Mutations in a minibinder against a Kribbella HK97 gp10 family phage protein

The site on this HK97 gp10 family phage protein from Kribbella posed a mixed chemical problem: nonpolar helical surfaces lay among charged side chains and beside a strand with backbone groups available for hydrogen bonding. The starting binder had 68 residues, forming two helices and two strands.

Target sequence: MTDIRISDNGEVKLLAARLRAMANGGLQRELATGLDKATKHLDLDVRESALEHLPKRGGLAEVVASSHIEVAKITPLRVRIIARGISQLALLNKGFVNHPTYGHRPWRFEAIAKARGWFDRPLQKSAPAVRRELERAMNRTARRIVGK

Starting binder: DDDEEDERRFRRLIARLRRAFARVLSSSSSSSSLLDAARSILRDHIGLRIRRSDDDDDEGTLDFTAFP

The two are predicted to dock like this:
């Protein structure tokens, strides 16, 4: 068990008040600002990835790149990048596609290594930039708490 | 759910900061020491979580979550 002694002076009360203000939204707001700044253009990065990695045959790359791709704020601290409205998006991200063929099997499971990670890669590549913005938000918050 | 866990983590972070400030103030340290303590605790506690949802073939999702 750790015993902690705290001075009764006004400095302790001021720091407690600043910490309470941080708890009531200051830290969350700074983190949310940094997260938004670092993620708001990721839909464009995902569309560019589709054009780069997906097959051009049948216009697939263009169809996916112009599809519903959005950056949604689920909470202030949780951002979701969503791609929807095109069948097989998850399968393409694994590097596979089903497509029509002639004969008794109208669909064929085809491996397309270049397509693998078309959705995940640009998002994972952005992680260092997101971390940098969160670190900047933390530093601003620390300075505010201590009055610097 | 995730929101409840995030609030518990936030409360723990605040408690850590309070204890660290009390410790620094009892040793008559400067505001520079308080800043270093705050930076250290925030850096240890705040992270970025990246998670996929794989529950729909027609939908790709990936979440960036700050401050677990």
């Amino acid at each position: 068990m750790t015993d902690i002694r705290i001075s009764d002076n006004g400095e302790v009360k001021l720091l407690a008040a600043r910490l309470r203000a941080m708890a009531n939204g200051g830290l969350q707001r700074e983190l949310a600002t940094g997260l938004d700044k670092a993620t708001k253009h990721l839909d464009l990065d995902v569309r560019e990835s589709a054009l780069e990695h997906l097959p051009k045959r049948g216009g697939l790359a263009e169809v996916v790149a112009s599809s519903h791709i959005e950056v949604a704020k689920i909470t202030p601290l949780r951002v979701r990048i969503i791609a929807r409205g095109i069948s097989q998006l998850a399968l393409l991200n694994k590097g596979f596609v089903n497509h029509p063929t002639y004969g008794h099997r109208p669909w064929r499971f085809e491996a397309i290594a270049k397509a693998r990670g078309w959705f995940d890669r640009p998002l994972q590549k952005s992680a260092p930039a997101v971390r940098r913005e969160l670190e900047r938000a933390m530093n601003r918050t620390a300075r505010r708490i201590v009055g610097k | 759910d995730d929101d409840e866990e995030d609030e518990r983590r936030f409360r723990r972070l605040i408690a850590r900061l309070r204890r660290a400030f009390a410790r620094v103030l009892s040793s008559s340290s400067s505001s520079s020491s308080l800043l270093d303590a705050a930076r250290s605790i925030l850096r240890d506690h705040i992270g970025l979580r990246i998670r996929r949802s794989d529950d729909d073939d027609d939908e790709g999702t990936l979440d960036f979550t700050a401050f677990p």

All structures and effects reported here came from computational prediction, and none was measured. Each design was made from, and compared with, the best binder so far, called the template.

1. A22M, I46Y and D57N were combined. Binder A22 had no steady contact, loop residue I46 touched target L31 and M138, and D57 formed backbone hydrogen bonds with target L89 and A90. The variant was predicted to bind far less strongly than the template. M22 reached target V12 and Y46 added target L27, but the pose shifted and N57 lost both bonds, which may have outweighed those gains.

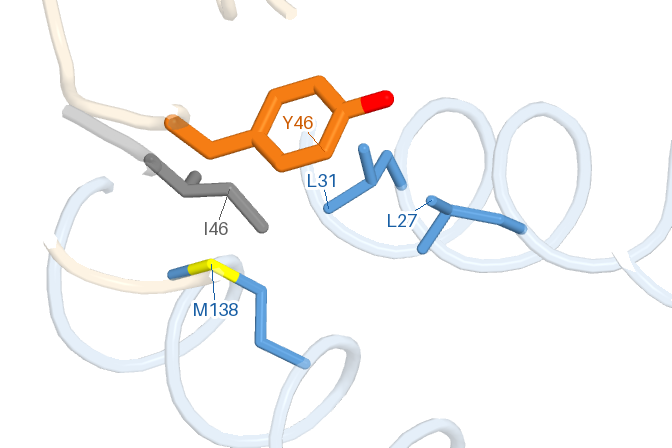
I46Y beside target L27, L31 and M138, with the old side chain gray, the new one orange and target residues blue. These views use one predicted model apiece and draw its polar contacts as dashes; the description keeps to bonds found in a majority of the models.

2. D58G removed a loop side chain that grazed target residues A83 to L89. With this mutation, predicted affinity held roughly steady. Binder D57 lost its backbone bonds while F64 gained target T39, possibly offsetting changes.

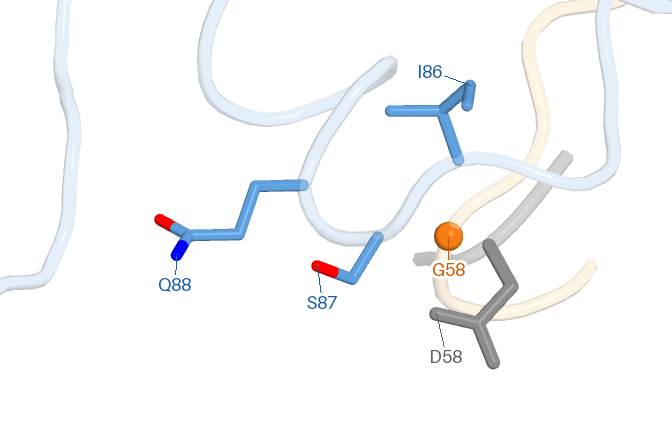
D58G beside target I86, S87 and Q88.

3. L34I, I46V and G60M altered residues touching target V146, target L31 and M138, and the target A83 backbone, respectively. Computed affinity was about maintained. Those contacts survived, I34 added target L15, and M60 spread over target L89, A90, N93, W118 and F119. The contacts did not explain the absence of a gain.

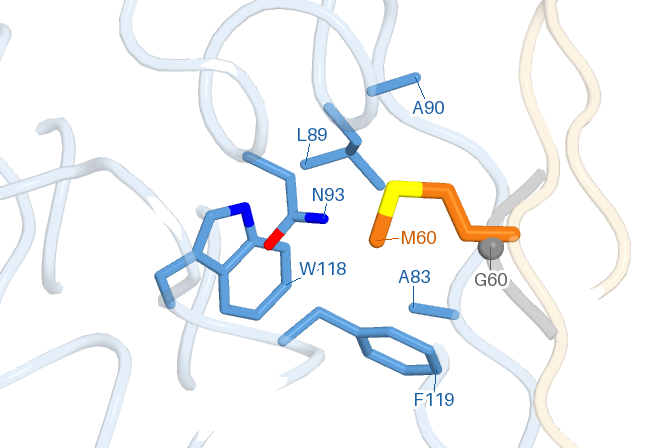
G60M among target A83, L89, A90, N93, W118 and F119.

4. R19I replaced a first-helix arginine with no steady target partner. The mutation was expected to leave binding essentially unchanged. Isoleucine found no partner either, suggesting that this position lay outside the interface.

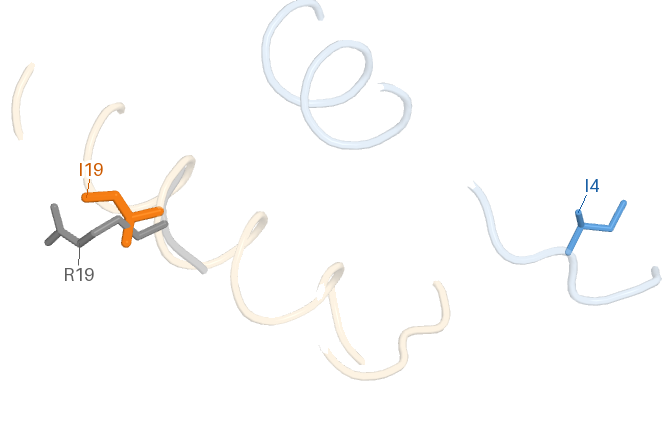
R19I with target I4.

5. F21I changed a first-helix residue resting on target I145. For this design, predicted binding was higher, and it became the template. I21 lay against target L15 and L19, where a compact aliphatic group may have fitted better than a ring. Elsewhere, binder D58 gained a backbone bond to target G85.

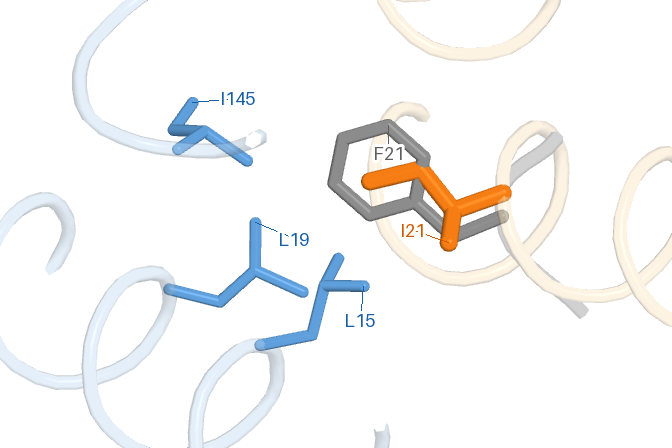
F21I among target L15, L19 and I145.

6. A38M, D58L and L62E came together. Binder A38 touched target A142, D58 bonded to target G85, and strand residue L62 paired with target I81 while covering target F119 and L123. The variant bound less strongly than the template in the prediction. M38 added target I145, but L58 lost its bond. E62 placed a carboxylate against nonpolar side chains and near target D120, a plausible source of repulsion.

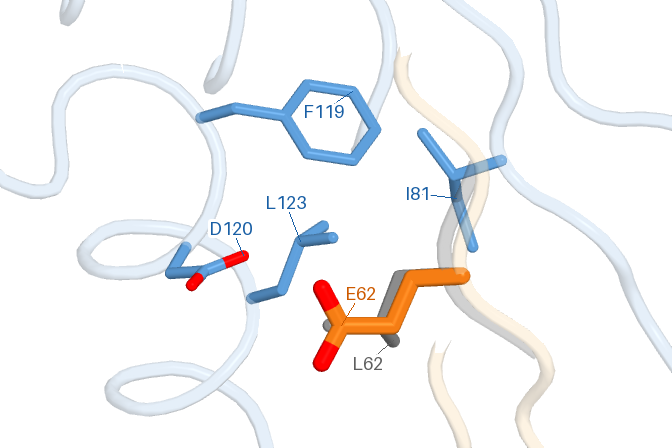
L62E beside target I81, F119, D120 and L123.

7. L25K, I46V and I50V were combined. Binder L25 touched target I6, I46 met target L27, L31 and M138, and I50 grazed target A127 and R131. With these mutations, modelled affinity fell. K25 formed a salt bridge with target E11, but V46 lost target L27 and the pose moved. The ion pair perhaps failed to repay the lost nonpolar contact.

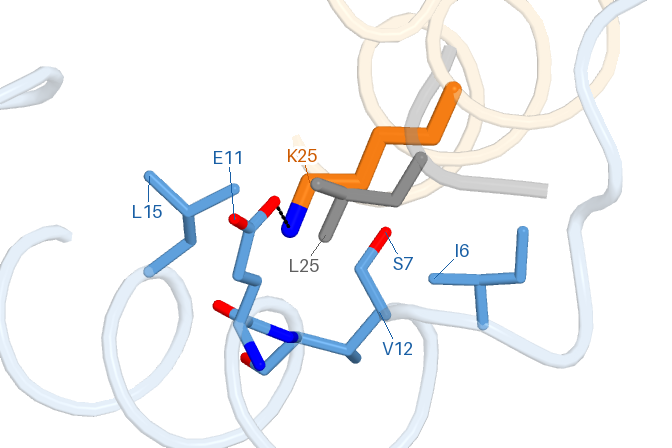
L25K near target I6, S7, E11, V12 and L15.

8. L34R in the second helix accompanied G60M and T61L in the second strand. Binder L34 touched target I6 and V146, G60 bonded to target A83, and T61 lay against target R80 and I82. Predicted affinity improved, and this design became the template. R34 formed a salt bridge with target E11, M60 covered target A83, L89, A90, N93 and F119, and L61 kept threonine's partners. Charge pairing and burial may both have helped, although G60M had brought no net gain with the other mutations of design 3.

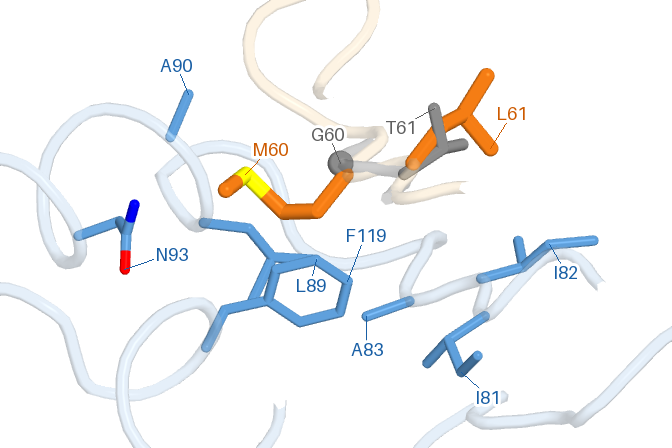
G60M and T61L with target I81, I82, A83, L89, A90, N93 and F119.

9. I14R, L35I and L48A altered three nonpolar contacts: I14 with target A23 and L27, L35 with target A142, R143 and V146, and L48 with target A127, V130, R131 and L134. The set was expected to weaken binding greatly. R14 hydrogen-bonded to the target A23 backbone, I35 touched target V146 and K148, and A48 retained only target R131. Lost hydrophobic burial was a likely cause.

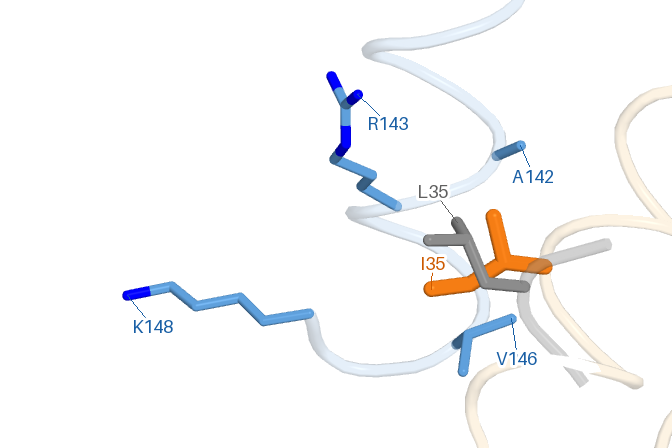
L35I beside target A142, R143, V146 and K148.

10. L25R, I46M and E59Y replaced residues touching target L15, target L31 and M138, and target R84, respectively. For this combination, computed binding was much lower. R25 had no steady partner, whereas M46 kept its neighbors and Y59 added target I82. Uncovering target L15 may have contributed, as may the loss of binder D6's salt bridge to target R78.

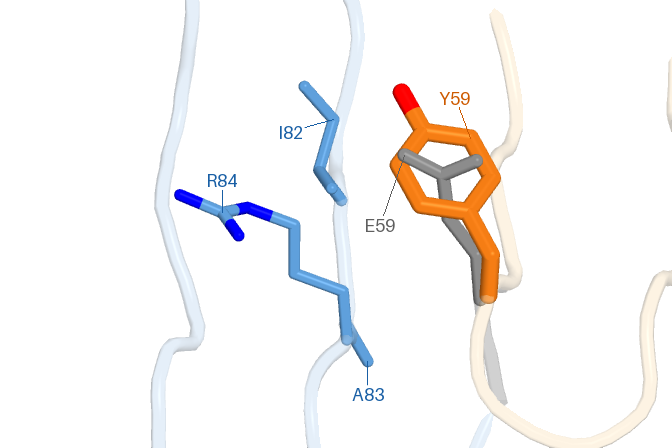
E59Y beside target I82, A83 and R84.

11. A38I, L62Y and F64E were combined. The side chain of binder A38 met target A142, L62 covered target F119 and L123, and F64 touched target L42, I81 and L123. The variant was predicted to bind more strongly and became the template. I38 added target I145 and Y62 added packing against target I81, while E64 kept only its backbone bond to target V79. Fuller packing may have helped, but the contacts did not explain why losing phenylalanine was tolerated.

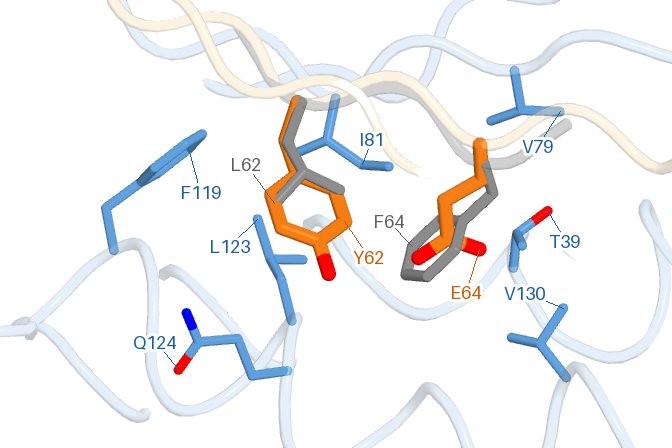
F64E and L62Y with target T39, V79, I81, F119, L123, Q124 and V130.

12. L48F enlarged a loop residue lying on target A127, V130 and R131. With this mutation, predicted affinity fell. F48 kept those partners and added target L134, so lost contact was not the explanation; the rigid ring may have fitted less comfortably.

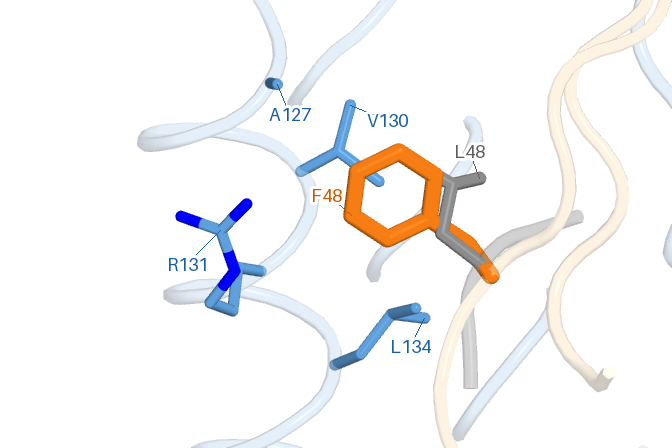
L48F against target A127, V130, R131 and L134.

13. I14F, R39E and Y62L came together. Binder I14 touched target A23 and L27, R39 hydrogen-bonded to target N139, and Y62 met target I81, F119 and L123. Computed affinity worsened sharply. The binder could not be placed reliably, leaving its contacts unknown. Because leucine had served at position 62 earlier, the bulkier F14 or the charge reversal seemed likelier causes.

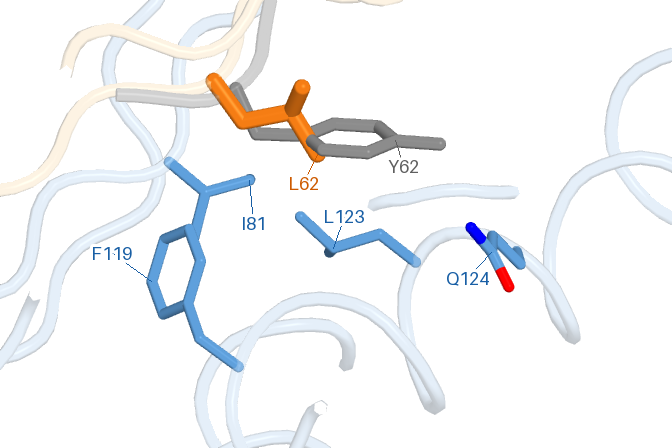
Y62L with target I81, F119, L123 and Q124.

14. Y62V alone shortened the strand residue covering target I81, F119 and L123. The expectation from modelling was that binding stayed about the same. V62 kept the backbone bond to target I81 and still touched target F119 and L123, suggesting that an aromatic ring was unnecessary.

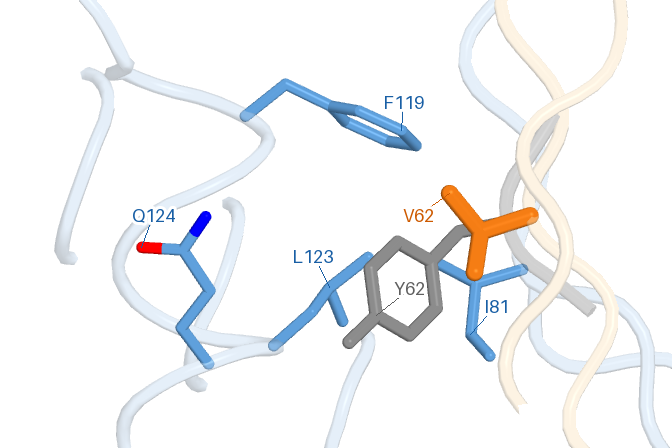
Y62V with target I81, F119, L123 and Q124.

15. I38V trimmed a second-helix residue touching target A142 and I145. For this mutation, predicted binding was nearly steady. Binder V38 and L25 both lost contact with target I145, so those contacts apparently contributed little. The template retained I38 and Y62.

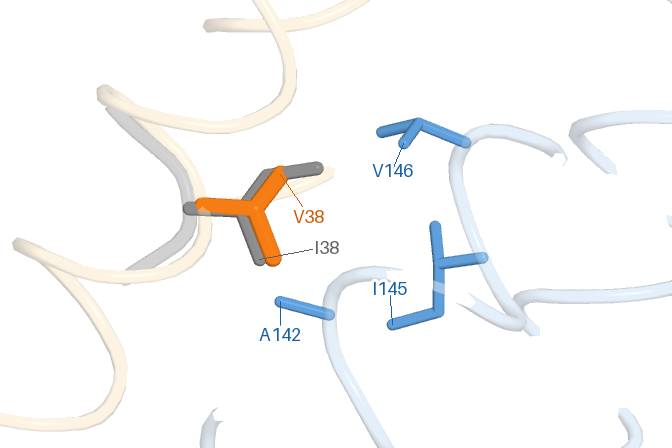
I38V beside target A142, I145 and V146.

16. L17H, R43H and I46V were combined. Binder L17 grazed target L27, R43 formed a salt bridge with target E135, and I46 touched target L31 and M138. The variant was modelled as binding far less strongly than the template. H17 had no steady partner, H43 touched target E135 and M138 and hydrogen-bonded to target N139, and V46 kept its neighbors. The lost salt bridge or the greater polarity at position 17 could have been responsible.

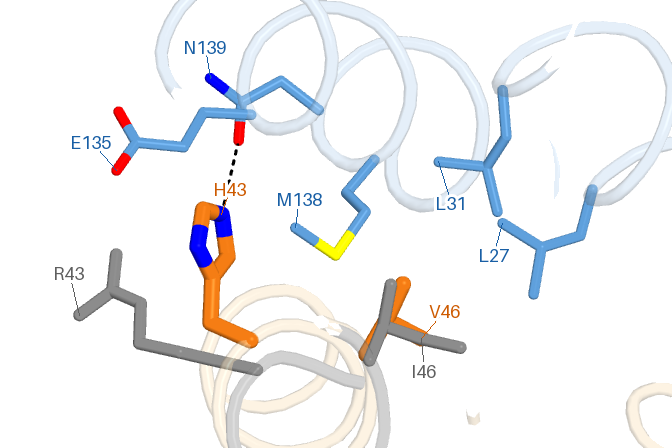
R43H and I46V with target L27, L31, E135, M138 and N139.

17. R34E, L35I and R43E altered the second helix, where R34 and R43 paired with target E11 and E135, and L35 touched target A142 and R143. With these mutations, predicted affinity fell steeply. No dependable pose emerged. Placing acids opposite two target glutamates probably caused repulsion, although L35I was never tested alone.

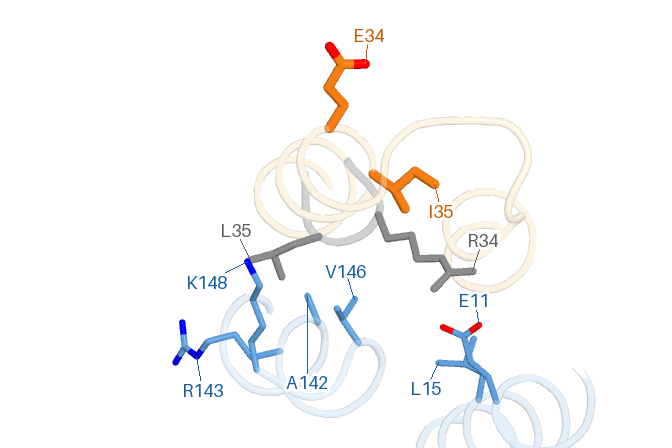
L35I and R34E, laid onto the earlier design's pose, with target E11, L15, A142, R143, V146 and K148.

18. I50Q, M60L and D63Y altered the strands. Binder I50 grazed target A127, M60 bonded to target A83 and covered target L89, A90, N93 and F119, and D63 paired with target R78 and R80. Computed affinity worsened. Q50 and L60 made only glancing contact, while Y63 lost both salt bridges and met target I81, F119 and L123. These had been position 62's partners, suggesting that the strand had slipped in register.

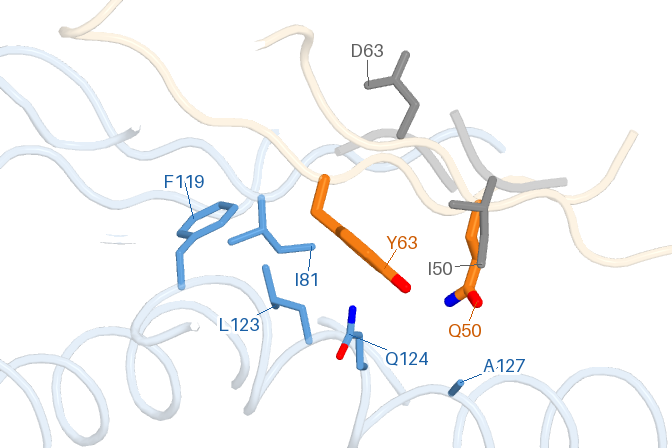
D63Y and I50Q, with the old binder laid onto the new pose, beside target I81, F119, L123, Q124 and A127.

Design 11 was the best overall and was predicted to bind far better than the starting binder. It carried F21I, L34R, A38I, G60M, T61L, L62Y and F64E.

Final binder: DDDEEDERRFRRLIARLRRAIARVLSSSSSSSSRLDAIRSILRDHIGLRIRRSDDDDDEMLYDETAFP

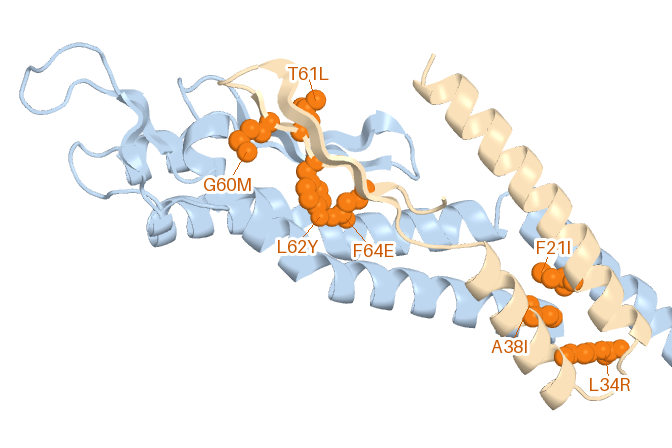
The final complex, with the target pale blue, the binder pale orange and side chains differing from the start as orange spheres.

The predictions favored aliphatic side chains at binder positions 14, 21, 25, 35, 38, 46 and 48, covering the target's helices alongside the unchanged binder F10 and L42. Single mutations gave the clearest preferences: isoleucine at 21 and leucine at 48 each outperformed phenylalanine, while valine sufficed at 38 and 62. The favored strand paired with the backbone of target V79, I81 and A83, with methionine at 60 and an uncharged, largely nonpolar residue at 62 facing target F119. Glutamate was tolerated at 64.

Less certainly, because these mutations came in groups, the predictions favored arginines at binder 34 and 43 opposite target E11 and E135, and aspartate at 63 opposite target R78 and R80. They argued against acids at binder 34, 39, 43 and 62, positive charges at 14 and 25, and shortening 48 to alanine.